Side-chain changes in an antibody Fv directed at a HAD hydrolase

The target is a HAD hydrolase family protein from Chloroflexota.

Target sequence: MRKLNIFFDVDNTLLMWDGSLRNHTRDVFQRILDQGHLIYIWSGVGIRRWEMEVNKLDHYVTDYFIKPLYDHRARLPKLGVTVEPDFVIDDHRSVVEVFGGYHIPDIATPDDEELLRVAEAIEARARGEPDGESPRLIPSDGQPPTVQG

Starting Fv, numbered sequentially along each chain: VH: DVQLQESGPSLVKPSQTLSLTCSVTGDFRLVWRFSWIRKFPGNRLEYMGYVFNKGGSYYNPSLKSRISITRDTSKNQYYLDLNSVTTEDTATYYCANLQRHYWGQGTLVTVSA VL: DIVLTQSPATLSVTPGNSVSLSCRASQSVLELLHWYQQKSHESPRLLIKAEDLRMSGIPSRFSGSGSGTDFTLSINSVETEDFGMYFCQQNFDGLVTFGGGTKLEIK

Modelled complex:
């Protein structure tokens, strides 16, 4: 099983518009770590360490980065991103299209289960299985990694 | 579109609590994090902290013993309480969302005996 | 805390001339340095976000540049509507901080 660098956006991905934590976040973070993957948090609006601490999620997180908002691959070194994103979860499709991952809805209903589907997708990708037919599962753009790992 | 409006007293006596309200109108679902920022005489800006719903508050360490920032979701309002004020707390107070870069008009609060 | 030092404190300029305003950070803030204009009796208005991204509706005579610790707001051909206070702000990590400001005034 391949070890993956899993990158989560924060706003409208983990923390919804009202500040609530998306359903299943804690359980899914534990599940990702149990599979031997690493969790990174990135955002265009600064280092989001405090938000993870307030939600008691910080012990799951390997490191924090600034997310590129454009020219996504080319800007990783400039933004100090020291690891290659293997799987990105973001409500903005453009960054997911570059690195591959899961385009999560920016709105969560009270019974939202999207993060459970994210966990399943990560497990399947780590086993080398073909992606399912979900429109939310997006392959990478196929470009060479920017960061040597 | 979001609009922010500060309200509260313009004059507070030393040792009292300064209490301000930020009222939010418009598409507030795009604006979930509200900050308080103050501008002293002499144009120095100081970030005071923010609140978000259900996630708690972040405070400037220099104010942490005196400050409380809270939210009333039913009224779509955000509050600043600053305890034990002195004349050095005289400033124009702004509520803001720095994620979307919205600012209120500001309200001048004078702390004077 | 990340300290932002703006210079000069005051710029006197004849309309039509160009100026540059400086903001130096005590440590790298990468590109998370923003520029605000504040005119008398108004709230701050964002001009440039993330070092060099001009906001919608801001005239093209405003531009930003930087290097992680040293940032410049340039105003090409200053107009009379441009004078007021200019502040830099960072939100890279930890406490949000502002520069001390530069007052742009007509000569």
């Amino acid at each position: 099983m391949r070890k993956l660098n899993i990158f989560f956006d924060v706003d409208n991905t983990l923390l919804m518009w009202d500040g609530s934590l998306r359903n299943h976040t804690r359980d899914v973070f534990q599940r990702i770590l149990d599979q031997g993957h690493l969790i990174y948090i990135w955002s265009g609006v600064g280092i989001r360490r405090w938000e993870m601490e307030v939600n008691k999620l910080d012990h799951y997180v390997t490191d924090y980065f600034i997310k590129p908002l454009y020219d996504h691959r080319a800007r990783l070194p400039k933004l100090g991103v020291t690891v290659e994103p293997d799987f990105v979860i973001d409500d903005h499709r453009s960054v997911v299209e570059v690195f591959g991952g899961y385009h999560i809805p920016d709105i969560a209903t009270p019974d939202d289960e999207e993060l459970l589907r994210v966990a399943e997708a990560i497990e399947a990708r780590a086993r080398g299985e073909p992606d399912g037919e979900s429109p939310r599962l997006i392959p990478s753009d196929g470009q060479p990694p920017t960061v040597q790992g | 579109d979001v609009q922010l409006q500060e309200s509260g007293p313009s004059l507070v006596k030393p040792s009292q609590t300064l209490s301000l309200t930020c009222s939010v109108t418009g598409d507030f679902r795009l604006v979930w994090r509200f900050s308080w920022i103050r501008k002293f005489p002499g144009n120095r800006l100081e970030y005071m902290g923010y609140v978000f719903n259900k996630g708690g508050s972040y405070y400037n360490p220099s104010l942490k013993s005196r400050i409380s920032i809270t939210r009333d979701t039913s009224k779509n309002q955000y509050y600043l309480d600053l305890n034990s004020v002195t004349t050095e707390d005289t400033a124009t107070y702004y509520c803001a969302n720095l994620q979307r870069h919205y600012w209120g008009q500001g309200t001048l609060v004078t702390v004077s005996a | 805390d990340i300290v932002l030092t703006q210079s000069p404190a005051t710029l006197s300029v004849t309309p039509g001339n160009s100026v540059s305003l400086s903001c130096r950070a005590s440590q790298s803030v990468l590109e998370l340095l923003h520029w605000y204009q504040q005119k008398s009796h108004e709230s701050p208005r964002l001009l440039i976000k993330a070092e060099d991204l001009r906001m919608s509706g801001i005239p093209s005579r405003f531009s930003g540049s930087g290097s992680g610790t040293d940032f410049t707001l340039s105003i090409n051909s200053v107009e009379t509507e441009d004078f007021g206070m200019y502040f830099c702000q960072q939100n890279f990590d930890g406490l949000v901080t502002f520069g001390g400001g530069t007052k742009l005034e007509i000569k």

All structures and outcomes here are computed predictions, and none comes from an experiment.

The first mutant carries VH G56H in CDR-H2, where the glycine only grazes target Trp50. The predicted effect is positive, and this mutant becomes the current lead. VH His56 rests against target Val54, as VH Phe52 now does, while VH Asn53 shifts its hydrogen bond from the backbone of target Asp18 to that of Gly19. The imidazole probably covers a nonpolar patch of helix that glycine cannot reach.

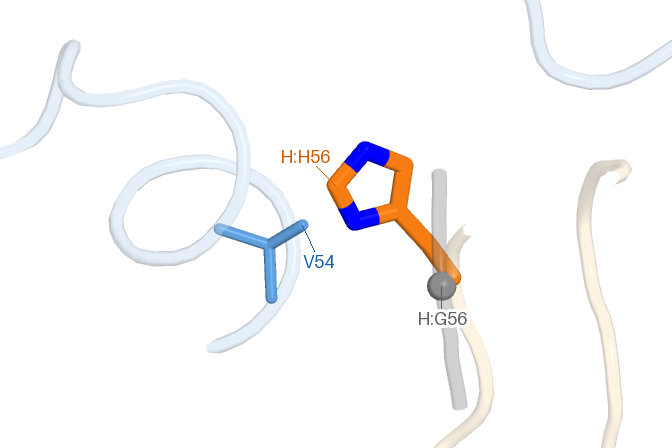
VH G56H beside target Val54, with the old residue in gray, the new in orange and the target in blue. The close-ups each come from a single predicted structure, whose polar contacts are dashed; the text follows the consensus of the predictions, so the two can differ.

VH F52L replaces a CDR-H2 ring that lies against target Leu15, Trp50 and Val54. By the score, the mutant is inferior to the current lead. Leucine merely brushes target Trp50 and Glu51, and VH Tyr50 loses its hydrogen bond to that glutamate. Hydrophobicity alone seems insufficient on a patch that a broad, flat ring can span.

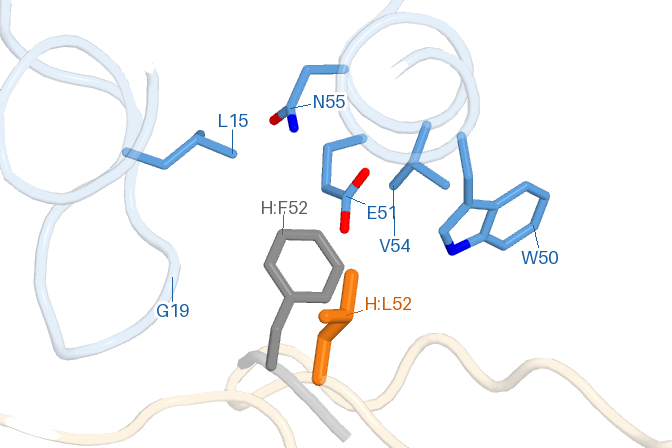
VH F52L among target Leu15, Gly19, Trp50, Glu51, Val54 and Asn55.

In VH Y50N+N53D, both changes fall in CDR-H2. The tyrosine touches target Trp50 and hydrogen-bonds to Glu51, while the original asparagine bonds to the backbone of target Gly19. Together they have a negative predicted effect. VH Asn50 makes no lasting contact, and VH Asp53 sits against target Asp18 without the backbone bond. Either loss could be responsible.

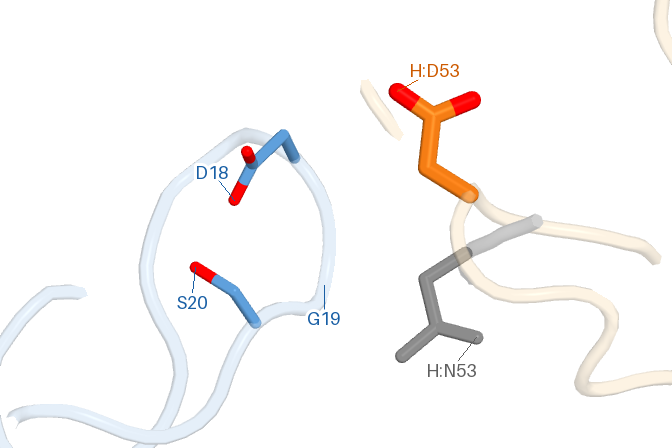
VH N53D near target Asp18, Gly19 and Ser20.

VH Y58F removes the hydroxyl from a CDR-H2 ring that leans on target Trp50. The predicted effect is neutral, and the current lead keeps its tyrosine. Phenylalanine makes the same contact, suggesting that the hydroxyl contributes little.

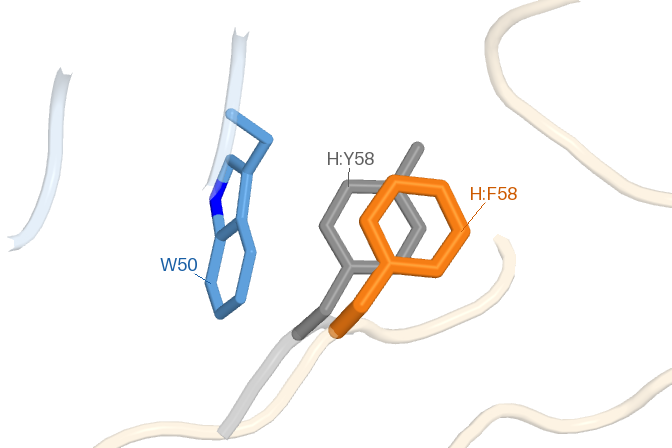
VH Y58F beside target Trp50.

The next mutant, VH F52V + VL L53F, alters the ring covering target Leu15, Trp50 and Val54, along with a CDR-L2 leucine that meets target Tyr70. It is inferior by the score. VH Val52 only skims target Gly19, and VL Phe53, despite its size, hardly reaches target Tyr70. Poorer packing at either site may account for the result.

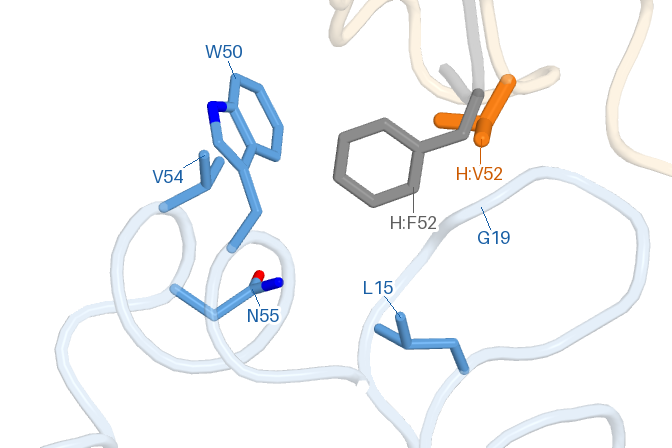
VH F52V with target Leu15, Gly19, Trp50, Val54 and Asn55.

VL L32N+N91T changes a CDR-L1 leucine in contact with target Ile66 and a CDR-L3 asparagine that lightly touches target Val45 and Gly46. The predicted effect is strongly negative. The complex cannot be modelled with confidence, so no new contacts can be described and neither change can be singled out.

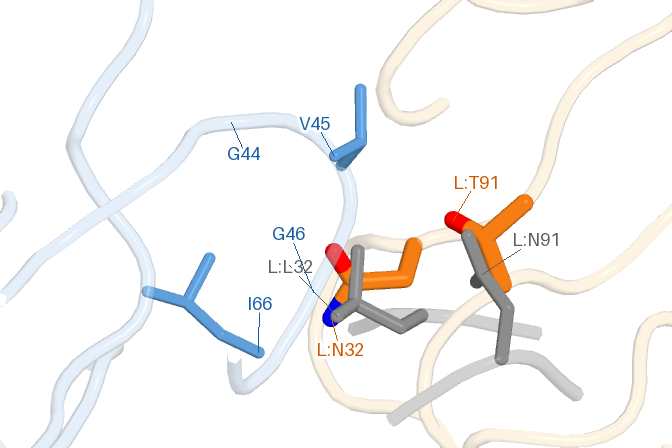
VL L32N+N91T with target Gly44, Val45, Gly46 and Ile66.

VH F52R+S57R places arginines in CDR-H2, replacing the phenylalanine on target Leu15, Trp50 and Val54 and a serine at the fringe of that tryptophan. This mutant is far inferior by the score, and its placement on the target is uncertain. Charged side chains plausibly suit this largely nonpolar patch poorly, although their separate effects are unknown.

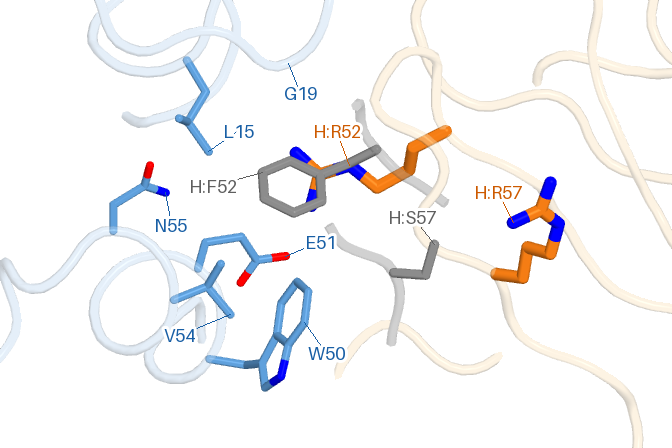
VH F52R+S57R with target Leu15, Gly19, Trp50, Glu51, Val54 and Asn55.

VH V31Y enlarges a CDR-H1 residue that has no consistent contact with the target. The change is negative in its predicted effect. The tyrosine reaches target Asp11 and Met16, and other contacts form nearby, but VH Tyr50 loses its bond to target Glu51 and VH Tyr58 leaves target Trp50. The added packing appears to come at the expense of more valuable interactions.

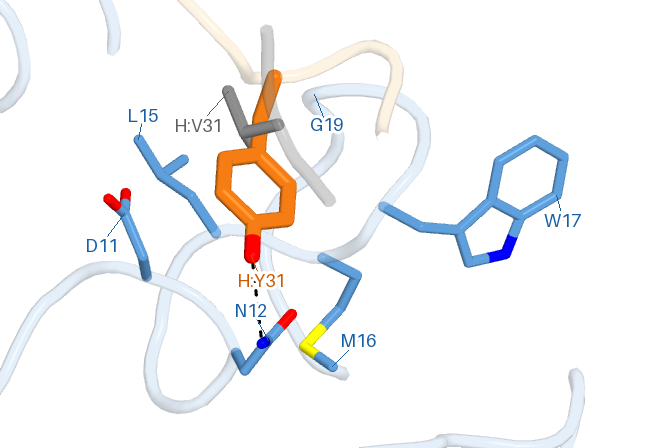
VH V31Y, with the old binder laid onto the new pose, near target Asp11, Asn12, Leu15, Met16, Trp17 and Gly19.

VH Y50F takes the hydroxyl from the tyrosine that touches target Trp50 and hydrogen-bonds to Glu51. The resulting mutant is inferior by the score. The ring still meets the tryptophan, but the bond is gone, as are the contacts of VH Gln99 with target Val45 and VL Asp93 with target Ile47. Unlike the hydroxyl at VH position 58, this one has a carboxylate partner and probably helps to seat the Fv.

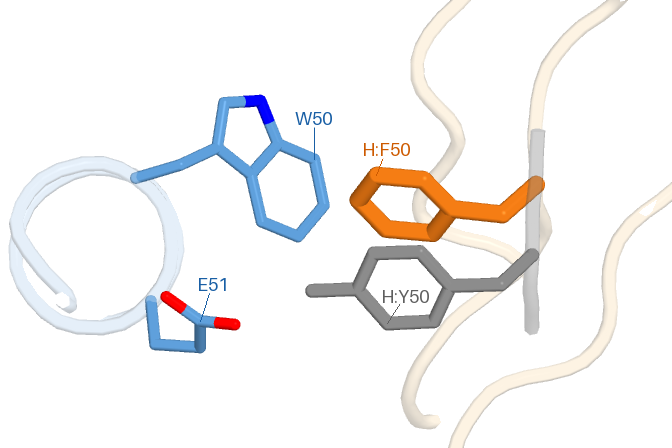
VH Y50F beside target Trp50 and Glu51.

VH R33E+Y50L replaces the same tyrosine together with a CDR-H1 arginine, which forms a salt bridge with target Glu51 but also lies near the like charge of target Arg48. For this pair the predicted effect is negative. VH Leu50 retains contact with target Trp50, whereas target Glu51 loses its polar partners and faces VH Glu33. These costs likely outweigh any relief from separating the arginines.

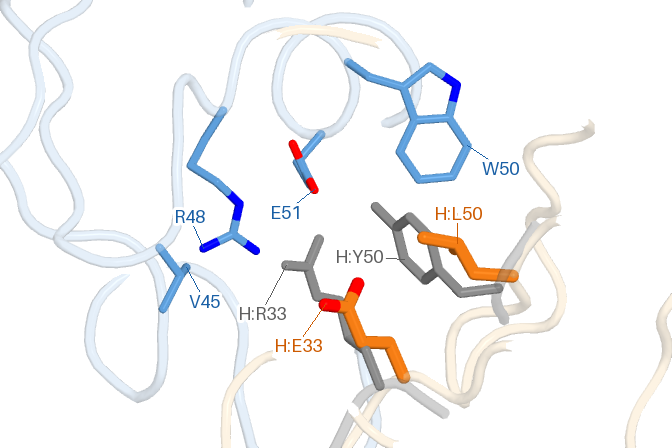
VH R33E+Y50L with target Val45, Arg48, Trp50 and Glu51.

VH Y58W substitutes an indole for the ring resting on target Trp50. By the score it is far inferior. The new side chain finds no stable contact, the bond from VH Tyr50 to target Glu51 disappears, and VL Asp93 parts from target Ile47. Since phenylalanine is tolerated here, the larger ring system probably fits badly and disturbs the wider interface.

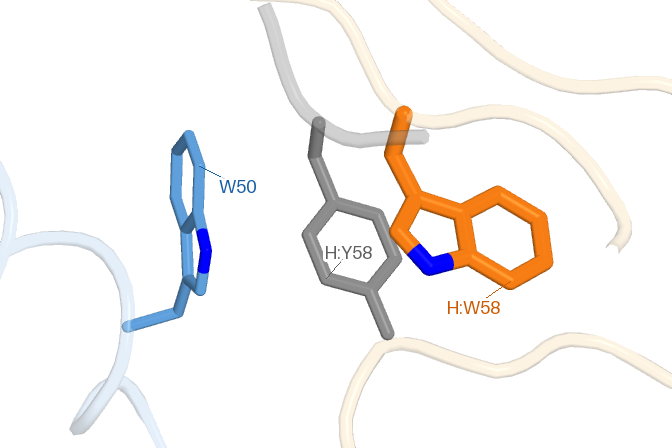
VH Y58W beside target Trp50.

VL E31L+L32Q changes adjacent CDR-L1 residues. The glutamate forms salt bridges with target Arg75 and Lys78 and touches Leu79, while the original leucine lies on target Ile66. The mutant is superior by the score and becomes the current lead, retaining VH G56H. VL Leu31 nestles against the same helical residues, and VL Gln32 keeps the contact with target Ile66 while adding a hydrogen bond to the backbone of Gly44. Framework residue VH Arg71 also meets target Asp18. Exposed salt bridges often yield little net energy, and the hydrocarbon stems of arginine and lysine can accommodate a leucine. That packing, the new bond or both may explain the gain.

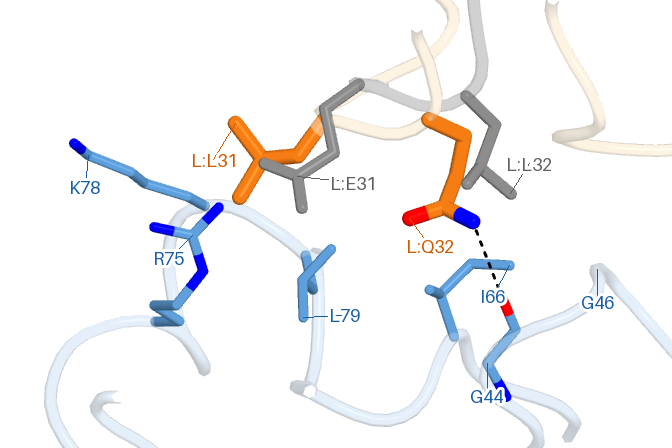
VL E31L+L32Q with target Gly44, Gly46, Ile66, Arg75, Lys78 and Leu79.

Made on this new lead, VL N91G removes a CDR-L3 side chain in glancing contact with target Gly44, Val45 and Gly46. A large negative effect is predicted, and no reliable arrangement of the complex emerges. The asparagine's slight contacts do not explain this. It may support the shape of its own loop.

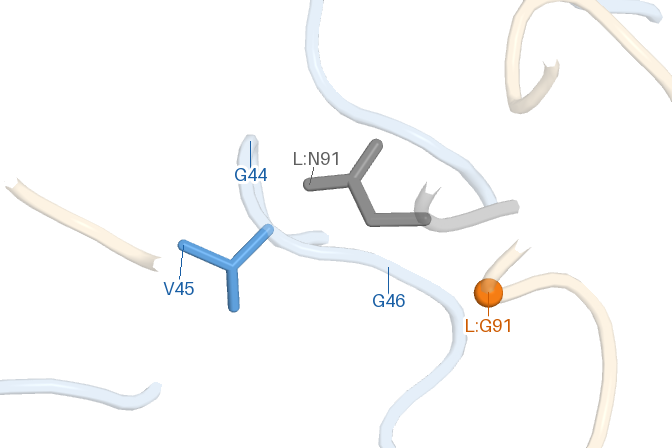
VL N91G near target Gly44, Val45 and Gly46.

VL N91G+F92Y removes that asparagine and also adds a hydroxyl to the neighboring phenylalanine, which lies against target Ile47 and Ile66 and shares a main-chain hydrogen bond with Ile47. The mutant is far inferior to the current lead by the score. VL Gly91 holds no steady contact, and VL Tyr92 only grazes target Gly46, having lost both the packing and the bond. This fits a disturbed CDR-L3, but because the glycine alone already fares so badly, the tyrosine's own effect is unresolved.

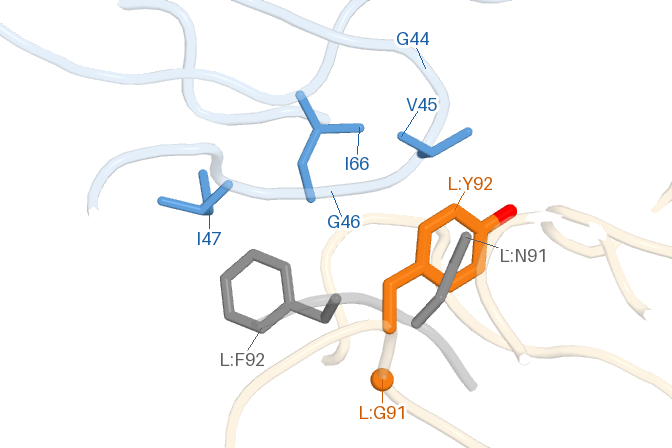
VL N91G+F92Y with target Gly44, Val45, Gly46, Ile47 and Ile66.

The best design overall combines VH G56H with VL E31L+L32Q. It is far superior to the starting Fv by the score, and its interface is modelled with confidence.

Final sequence: VH: DVQLQESGPSLVKPSQTLSLTCSVTGDFRLVWRFSWIRKFPGNRLEYMGYVFNKGHSYYNPSLKSRISITRDTSKNQYYLDLNSVTTEDTATYYCANLQRHYWGQGTLVTVSA VL: DIVLTQSPATLSVTPGNSVSLSCRASQSVLLQLHWYQQKSHESPRLLIKAEDLRMSGIPSRFSGSGSGTDFTLSINSVETEDFGMYFCQQNFDGLVTFGGGTKLEIK

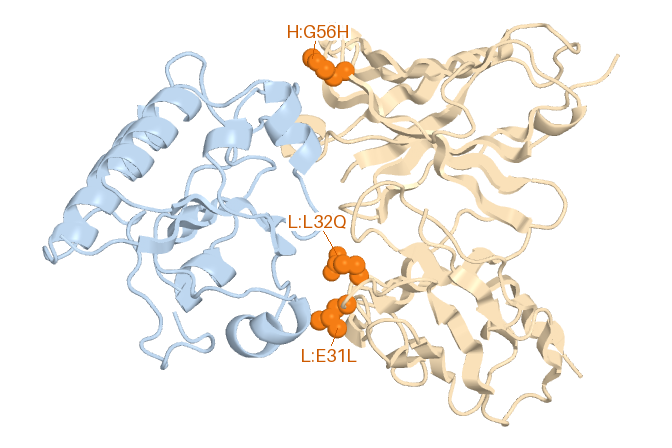
The whole final complex, with the target in pale blue, the binder in pale orange and the side chains that differ from the start as orange spheres.

Against this target, the predictions favor well-fitted rings around the helix bearing Trp50, Glu51 and Val54: phenylalanine at VH 52, histidine over glycine at VH 56, and tyrosine or phenylalanine at VH 58. They also favor polar partners for target Glu51. Every mutant seen to lose its hydrogen bond from VH Tyr50 is inferior, and VH Arg33 supplies a salt bridge, although that residue is never changed alone. VH Phe28, Arg29 and Trp32 cover target Trp17 but remain untested.

In VL, the predictions favor Leu31 and Gln32 as a pair, offering a nonpolar side chain to target Arg75, Lys78 and Leu79 and a long amide to the backbone of target Gly44. They also favor keeping VL Asn91 and, less certainly, VL Phe92 against target Ile47 and Ile66. The changes to avoid are smaller aliphatic or charged residues at VH 52, tryptophan at VH 58, glycine at VL 91, and bulk at VH 31 that gains new contacts while displacing established ones.